Engineering an antibody Fv against a galectin

The target was a mammalian galectin: LTSGDRSTLGELEVKNMDMKPGSTLKITGRIADGADGFVINLGQGTDKLNLHFNPRFSESTIVCNSLDGSNWGQEQREDHLCFSPGSEVKFTVTFESDKFKVKLPDGHELTFPNRLGHSHLSYLSVRGGFNTSSFKLKE

The starting binder was an antibody Fv: VH: QVQLVQSGAEVKKPGASVKVSCKASGYTFTNHNMHWVRQAPGQGLEWMGWINPRIGYTNYAQKVQGRVTMTADTSTSTAYMDLRSLRSDDTAVYYCARVKGPYGMDVWGQGTTVTVSS VL: DIVMTQTPLSLSVTPGQPASISCKSSQSLPPRDNRNPLYWYLQKPGQPPQLLIYEASNRASGVPDRFSGSGSGTDFTLKISRVEAEDVGIYYCMQLYGLPFTFGQGTKVEIK

Computed backbone of the complex, before any changes:
């Protein structure tokens, strides 16, 4: 955490993104030393998340979920945790209207269904212990 | 079916080192962190740290930082905890424990007694 | 460090009677995705700890239904509806929310 305002380290928030089916989002950054996790969110806004991608280092897992208002969906867990705090990493997210494909730094790929069904994603945030250095949306 | 089997008891003098092993079976070793927890005689449980066996990342409790090294050998599915510069207050039973997602420390080794005496 | 405080530290229970153990954390343990990072363990004499309750209220596999957990935030409770001889041992709560991970001091349960 930053010492000043206690804001989440490495936070990125984009409210006017135009991610459509077939789009690929690449996110590059550094995981903070000592982080216990971070989150990459894609959706419509803070309370409408089509993809919540949450690596959790103390649990040795990646938790994916969706958020509709105050209602979280069923967790989907991926035990292939191939990266650690202190490393530089790249994630590639492909949106295929009915699902997301997330390519991990070692090339392992997971999928997560688009439960909320939106065909356009306008919101991106990266929160927690992740210092984003760049992102690139390609249609 | 999931089992963690630890090495046998050790008696050490102050200033020495001890290396405790924890052999895992019945699950994919690289999919779960291995934690180490110790228990001094008549005392409660104290978390010491974890290792991610897939990539070798470690996180140590501040109280043992600088004296502990945790390693993992994926070819033998064995985790190790090496504690150096032993003091009498390091006398304890040392446990390895697997953390599995929402279940926490769901499987524990049988414990390894380390006695540090002059 | 998050301090986990158990009360009572010792219980002497007539067989078949209920028991209740409180665990309070020094700071709130907010859920991650509605999951409480609070765990209960039983350490029977001469044995390693064994998992009883995960995420505050879920029984681990093979744990009898006489054990139940509840609570959130800072206040958590383990209940044994009818204590049996095999339930003797020391009960620990543990938090997996913040580093360093910490245990309560333990509650010894014995049969009188």
């Amino acid at each position: 955490l930053t010492s000043g305002d206690r804001s989440t380290l490495g936070e990125l928030e984009v409210k006017n993104m135009d991610m459509k089916p077939g789009s690929t989002l690449k996110i590059t950054g550094r995981i903070a030393d000592g982080a216990d996790g971070f989150v990459i969110n894609l959706g419509q806004g803070t309370d409408k998340l089509n993809l919540h991608f949450n690596p959790r280092f103390s649990e040795s897992t990646i938790v994916c979920n969706s958020l509709d208002g105050s209602n979280w969906g069923q967790e989907q867990r991926e035990d292939h945790l191939c990266f650690s705090p202190g490393s530089e990493v790249k994630f590639t997210v492909t949106f295929e209207s009915d699902k997301f494909k997330v390519k991990l730094p070692d090339g392992h790929e997971l999928t997560f269904p688009n439960r909320l069904g939106h065909s356009h994603l306008s919101y991106l945030s990266v929160r927690g212990g992740f210092n984003t250095s760049s992102f690139k949306l390609k249609e | 079916q999931v089992q963690l089997v630890q090495s046998g008891a050790e008696v050490k003098k102050p200033g020495a080192s001890v290396k405790v092993s924890c052999k895992a079976s019945g699950y994919t070793f690289t999919n779960h962190n291995m934690h180490w927890v110790r228990q001094a005689p008549g005392q409660g449980l104290e978390w010491m740290g974890w290792i991610n066996p897939r990539i070798g990342y470690t996180n140590y409790a501040q109280k043992v930082q600088g004296r502990v090294t945790m390693t993992a050998d994926t070819s033998t599915s064995t985790a190790y905890m090496d504690l150096r510069s032993l003091r009498s207050d390091d006398t304890a039973v040392y446990y390895c424990a697997r953390v599995k997602g929402p279940y926490g420390m769901d499987v524990w080794g049988q414990g390894t007694t380390v006695t540090v005496s002059s | 460090d998050i301090v986990m405080t158990q009360t009572p530290l010792s219980l002497s229970v007539t067989p078949g009677q209920p028991a209740s153990i409180s665990c309070k954390s020094s700071q709130s343990l907010p859920p991650r995705d509605n999951r409480n990072p609070l765990y209960w363990y039983l350490q029977k004499p001469g044995q390693p700890p064994q998992l009883l309750i995960y995420e505050a209220s879920n029984r681990a596999s093979g744990v009898p239904d006489r054990f139940s957990g509840s609570g959130s935030g800072t206040d958590f409770t383990l209940k044994i509806s009818r204590v049996e001889a095999e339930d003797v041992g020391i009960y620990y709560c543990m938090q997996l929310y913040g580093l360093p991970f910490t245990f309560g001091q333990g509650t010894k349960v014995e049969i009188k």

The site centred on a short target helix, F57 to E59, with R56, S60 and R77 on strands and D36, W72, E75 and L81 in loops. Numbering runs sequentially along each chain; binder residues are marked heavy or light, and unmarked residues belong to the target. All structures and outcomes came from comparing computed models, and none was measured. Each round altered the best design so far, called the parent sequence.

Round 1. Heavy H32Y + heavy P102R + light R32W + light Y97H replaced a proline resting against R77, an arginine salt-bridged to D36 and E59, and two residues with only glancing contacts. Predicted binding moved downward, and the parent sequence was kept. The variant could not be placed reliably on the target, leaving the cause unresolved.

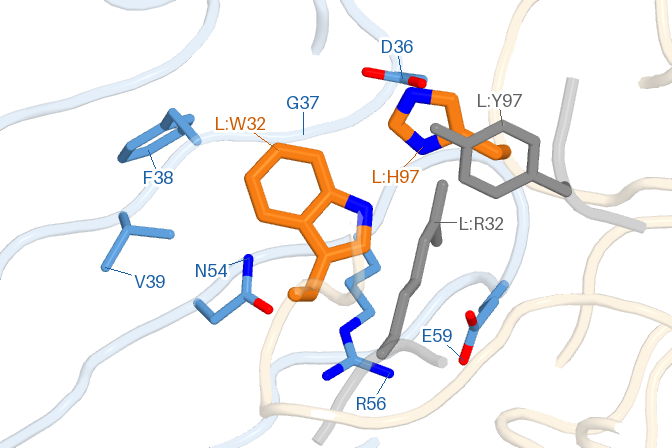
Light R32W + light Y97H near target D36, R56 and E59, with old side chains gray, new ones orange and target residues blue. Here and below, any dashes link polar atoms that lie close in one sampled model; the text follows the consensus of the predictions, so the two can differ.

Round 2. Heavy N31S + heavy H32Y + heavy R54K + light R32W repeated two of those changes. Heavy N31 had made a backbone hydrogen bond to S60, and heavy R54 had lain against H80 and C82. The variant underperformed the parent sequence in the prediction and was dropped. No dependable binding geometry emerged, and neither repeated change had been tested alone.

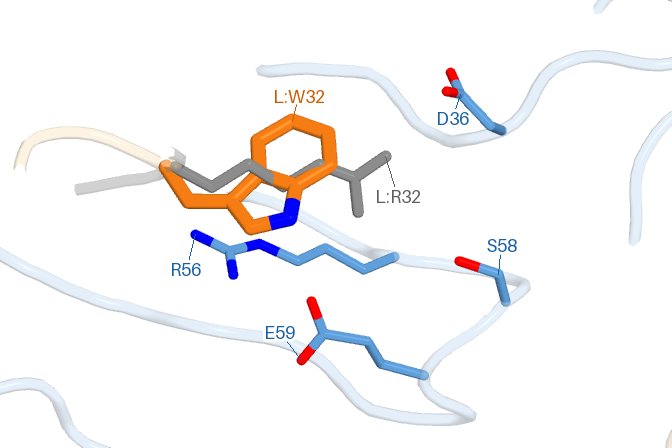
Light R32W, overlaid on the parent sequence's pose, near target D36, R56 and E59.

Round 3. Heavy V99R + light N34Y enlarged a valine that had brushed S58 and E59 and an asparagine that had just reached W72. The binder's hold was predicted to tighten, and this became the parent sequence. Heavy R99 pressed against S58 and E59 and hydrogen-bonded to the S58 backbone, while light Y34 settled against W72. Heavy N33 and heavy R54 gained bonds to the backbones of S58 and D79, respectively. The longer side chains probably filled gaps, although their contributions could not be separated.

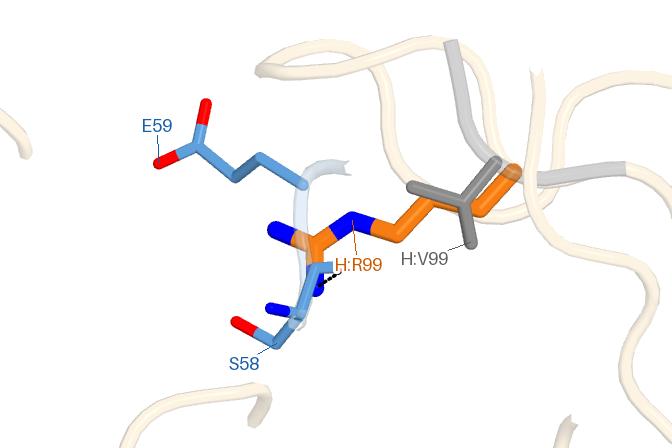
Heavy V99R beside target S58 and E59.

Round 4. Heavy N33D + light R35L replaced an asparagine bonded to the F57 and S58 backbones and an arginine paired with E75. Predicted affinity fell sharply, and both changes were discarded. The complex was too uncertain to interpret, but an aspartate side chain cannot ordinarily donate hydrogen bonds, and leucine cannot form a salt bridge. Either loss might have mattered.

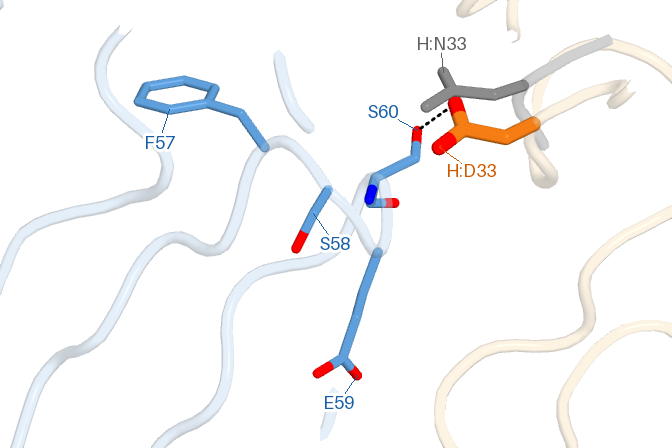
Heavy N33D beside target F57, S58 and S60.

Round 5. Heavy H32Y + light R35Y put tyrosines in place of a histidine grazing S60 and the arginine paired with E75. Computed binding moved steeply downward, so the parent sequence stood. No reliable placement was found. Light R35 lay near the like charges of R56 and R77, yet its attraction to E75 may have outweighed that repulsion.

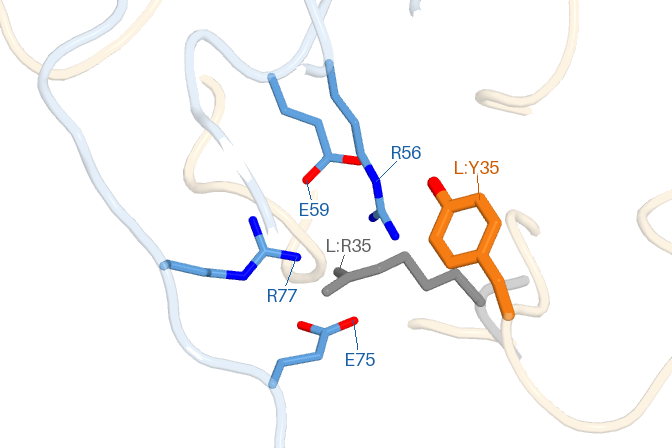
Light R35Y among target R56, E59, E75 and R77.

Round 6. Heavy R99F + light R32G removed two arginines, the first bonded to the S58 backbone and the second paired with D36. The modelled binder underperformed the parent sequence and was set aside. Heavy F99 still lay against S58 and E59 but made no hydrogen bond, and light G32 had no lasting contact. Heavy R54 also lost its bond to D79. Packing apparently did not make up for the lost polar contacts.

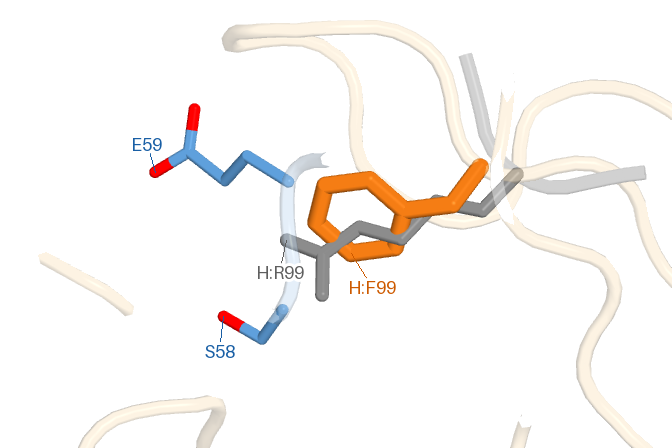
Heavy R99F beside target S58 and E59.

Round 7. Heavy N52S + light R32S + light Y34W + light R35Y altered, in order, a faint contact with S60 and L81, the D36 salt bridge, the W72 packing and the E75 salt bridge. The hold was predicted to loosen greatly, and nothing was carried forward. With no trustworthy structure, the removal of two salt bridges was only a plausible explanation.

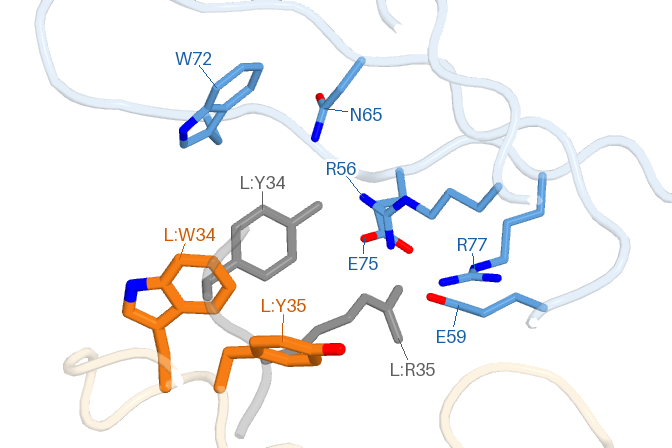
Light Y34W + light R35Y, overlaid on the parent sequence's pose, near target R56, W72 and E75.

Round 8. Heavy N33H + heavy N52H replaced the asparagine bonded to the helix backbone and the one skirting S60 and L81. Predicted affinity fell far, and the parent sequence remained. The binding geometry was uncertain, but a ring at heavy position 33 may have been unable to reproduce the small amide's hydrogen bonds.

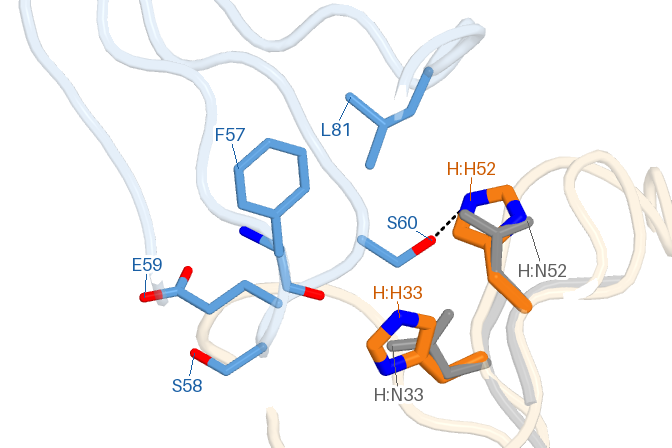
Heavy N33H + heavy N52H near target F57, S58, S60 and L81.

Round 9. Heavy R54D + heavy G101K + heavy P102D + light D33Y altered four charges. Heavy R54 had bonded to the D79 backbone, heavy G101 and heavy P102 had bordered R77, and light D33 had paired with R56. Predicted binding moved strongly downward, and the changes were dropped. No credible complex remained to show which was responsible.

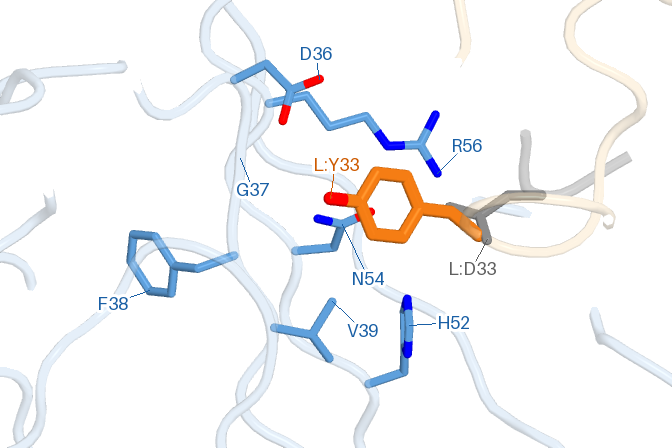
Light D33Y near target D36, H52, N54 and R56.

Round 10. Heavy N33M alone replaced the asparagine that bonded to F57, S58 and S60. The binder was predicted to perform far below the parent sequence, which was retained. Although the variant had no dependable placement, this single change showed that the position mattered. Methionine, like aspartate and histidine, lacks the compact amide that probably suited the helix backbone.

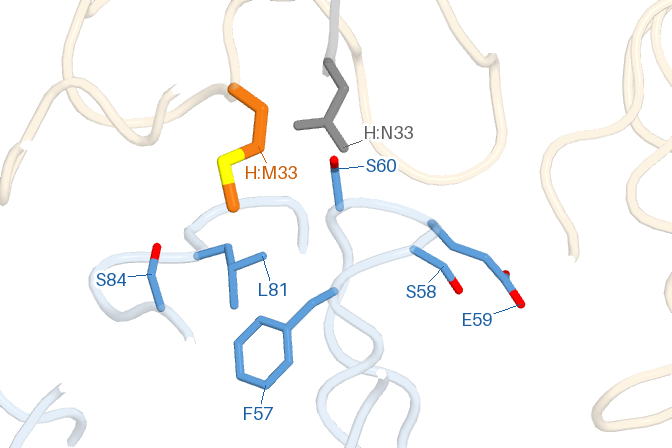
Heavy N33M beside target F57, S58 and S60.

Round 11. Heavy I55L + heavy R99V + light Y34N + light N36Q reversed round 3 at the helix and W72, and added two conservative changes. Heavy I55 had rested on C82, F83 and S84, whereas light N36 had no regular partner. The hold was predicted to loosen, and the variant was discarded. Heavy L55 still met C82 and F83, and light N34 still met W72, but heavy V99 scarcely reached the helix. Losing the arginine's bond to S58 may have outweighed new contacts from heavy Y57 to F57 and heavy N59 to G34.

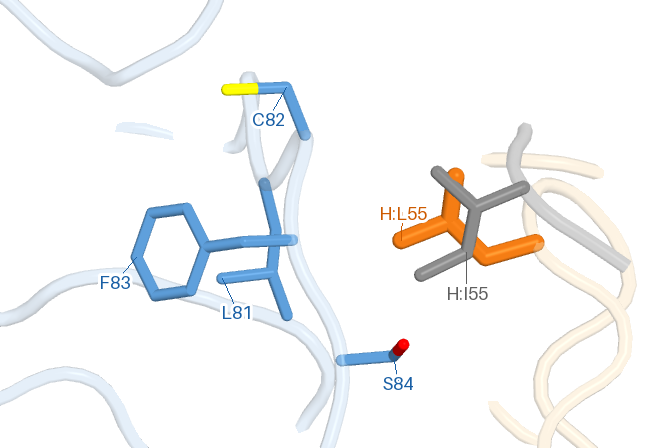
Heavy I55L beside target L81, C82, F83 and S84.

Round 12. Light Y34W + light R35E enlarged the ring against W72 and reversed the charge facing E75. Computed affinity fell steeply, leaving the parent sequence in place. The new contacts could not be assigned, but glutamate would plausibly have been repelled by E75 and E59.

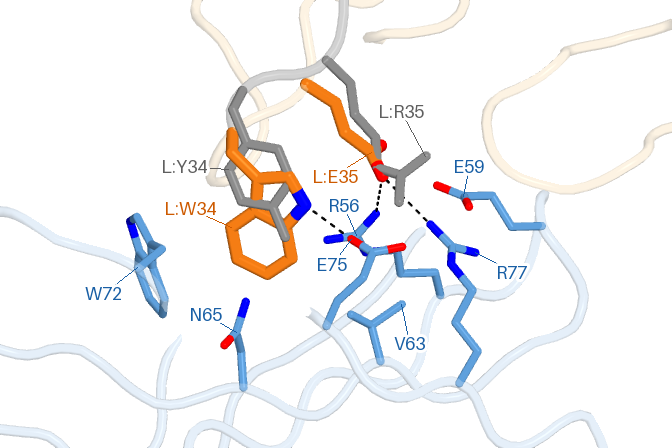
Light Y34W + light R35E near target E59, W72, E75 and R77.

Round 13. Heavy I55L alone reshaped the side chain lying against C82, F83 and S84. The binder outperformed the parent sequence in the prediction and replaced it. Leucine now rested on L81, heavy R54 bonded to the L81 backbone, and heavy Y57 gained packing and a bond to the F57 backbone. Heavy N31 lost its D79 contact, and heavy N33 its bond to S60. The different branching probably let this loop seat better, a benefit apparently masked in round 11.

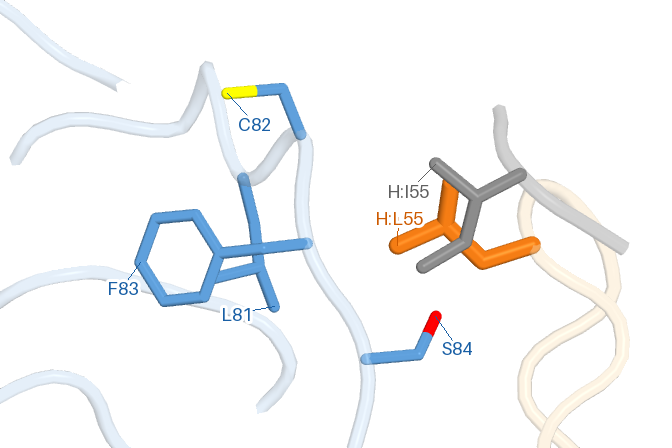
Heavy I55L with target L81, C82, F83 and S84.

Round 14. Heavy F29S + heavy N52H + heavy P102K + light R32W replaced a phenylalanine without lasting target contact, an asparagine grazing S60, a proline against R77 and an arginine now near the like charge of R56. The hold was predicted to tighten, and all four were kept. Heavy S29 remained out of contact, heavy H52 brushed S60, heavy K102 brushed E59 and R77, and light W32 lightly met target H52, N54, R56 and W72. Heavy R99 re-formed its bond to the S58 backbone while losing its E59 contacts. Relief of repulsion may have helped, but these faint contacts did not explain the gain. Light R32W and heavy N52H had both appeared in losing combinations, so context probably mattered.

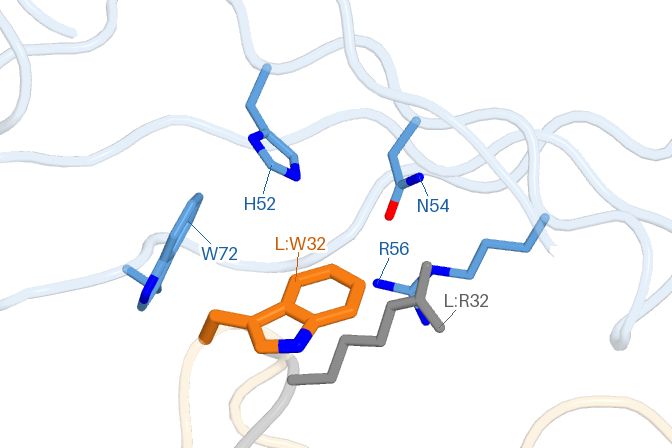
Light R32W near target H52, N54, R56 and W72.

Round 14 gave the best design, with a confidently modelled interface and predicted binding far better than at the start. It carried heavy F29S + N52H + I55L + V99R + P102K and light R32W + N34Y.

Its sequence was: VH: QVQLVQSGAEVKKPGASVKVSCKASGYTSTNHNMHWVRQAPGQGLEWMGWIHPRLGYTNYAQKVQGRVTMTADTSTSTAYMDLRSLRSDDTAVYYCARRKGKYGMDVWGQGTTVTVSS VL: DIVMTQTPLSLSVTPGQPASISCKSSQSLPPWDYRNPLYWYLQKPGQPPQLLIYEASNRASGVPDRFSGSGSGTDFTLKISRVEAEDVGIYYCMQLYGLPFTFGQGTKVEIK

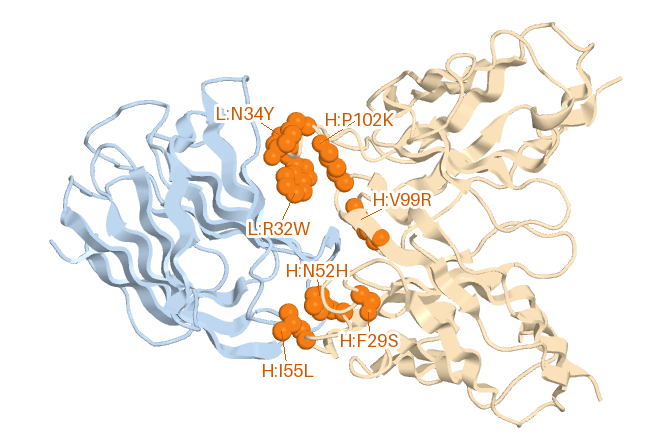
The final complex, with the target pale blue, the binder pale orange and side chains differing from the start shown as orange spheres.

Against this galectin, the predictions favored hydrogen bonds to the backbone of F57 and S58, supplied by a small amide at heavy 33, tyrosine at heavy 57 and a long donor such as arginine at heavy 99, with heavy W50 packed alongside. At L81 they favored leucine at heavy 55 beside a backbone bond from heavy R54. On the light chain they favored tyrosine at 34, against W72 and E75, and arginine at 35, within reach of E59 or E75, although neither position was tested alone. The changes to avoid were replacements of heavy N33 or light R35, since every variant carrying one was predicted to bind far worse.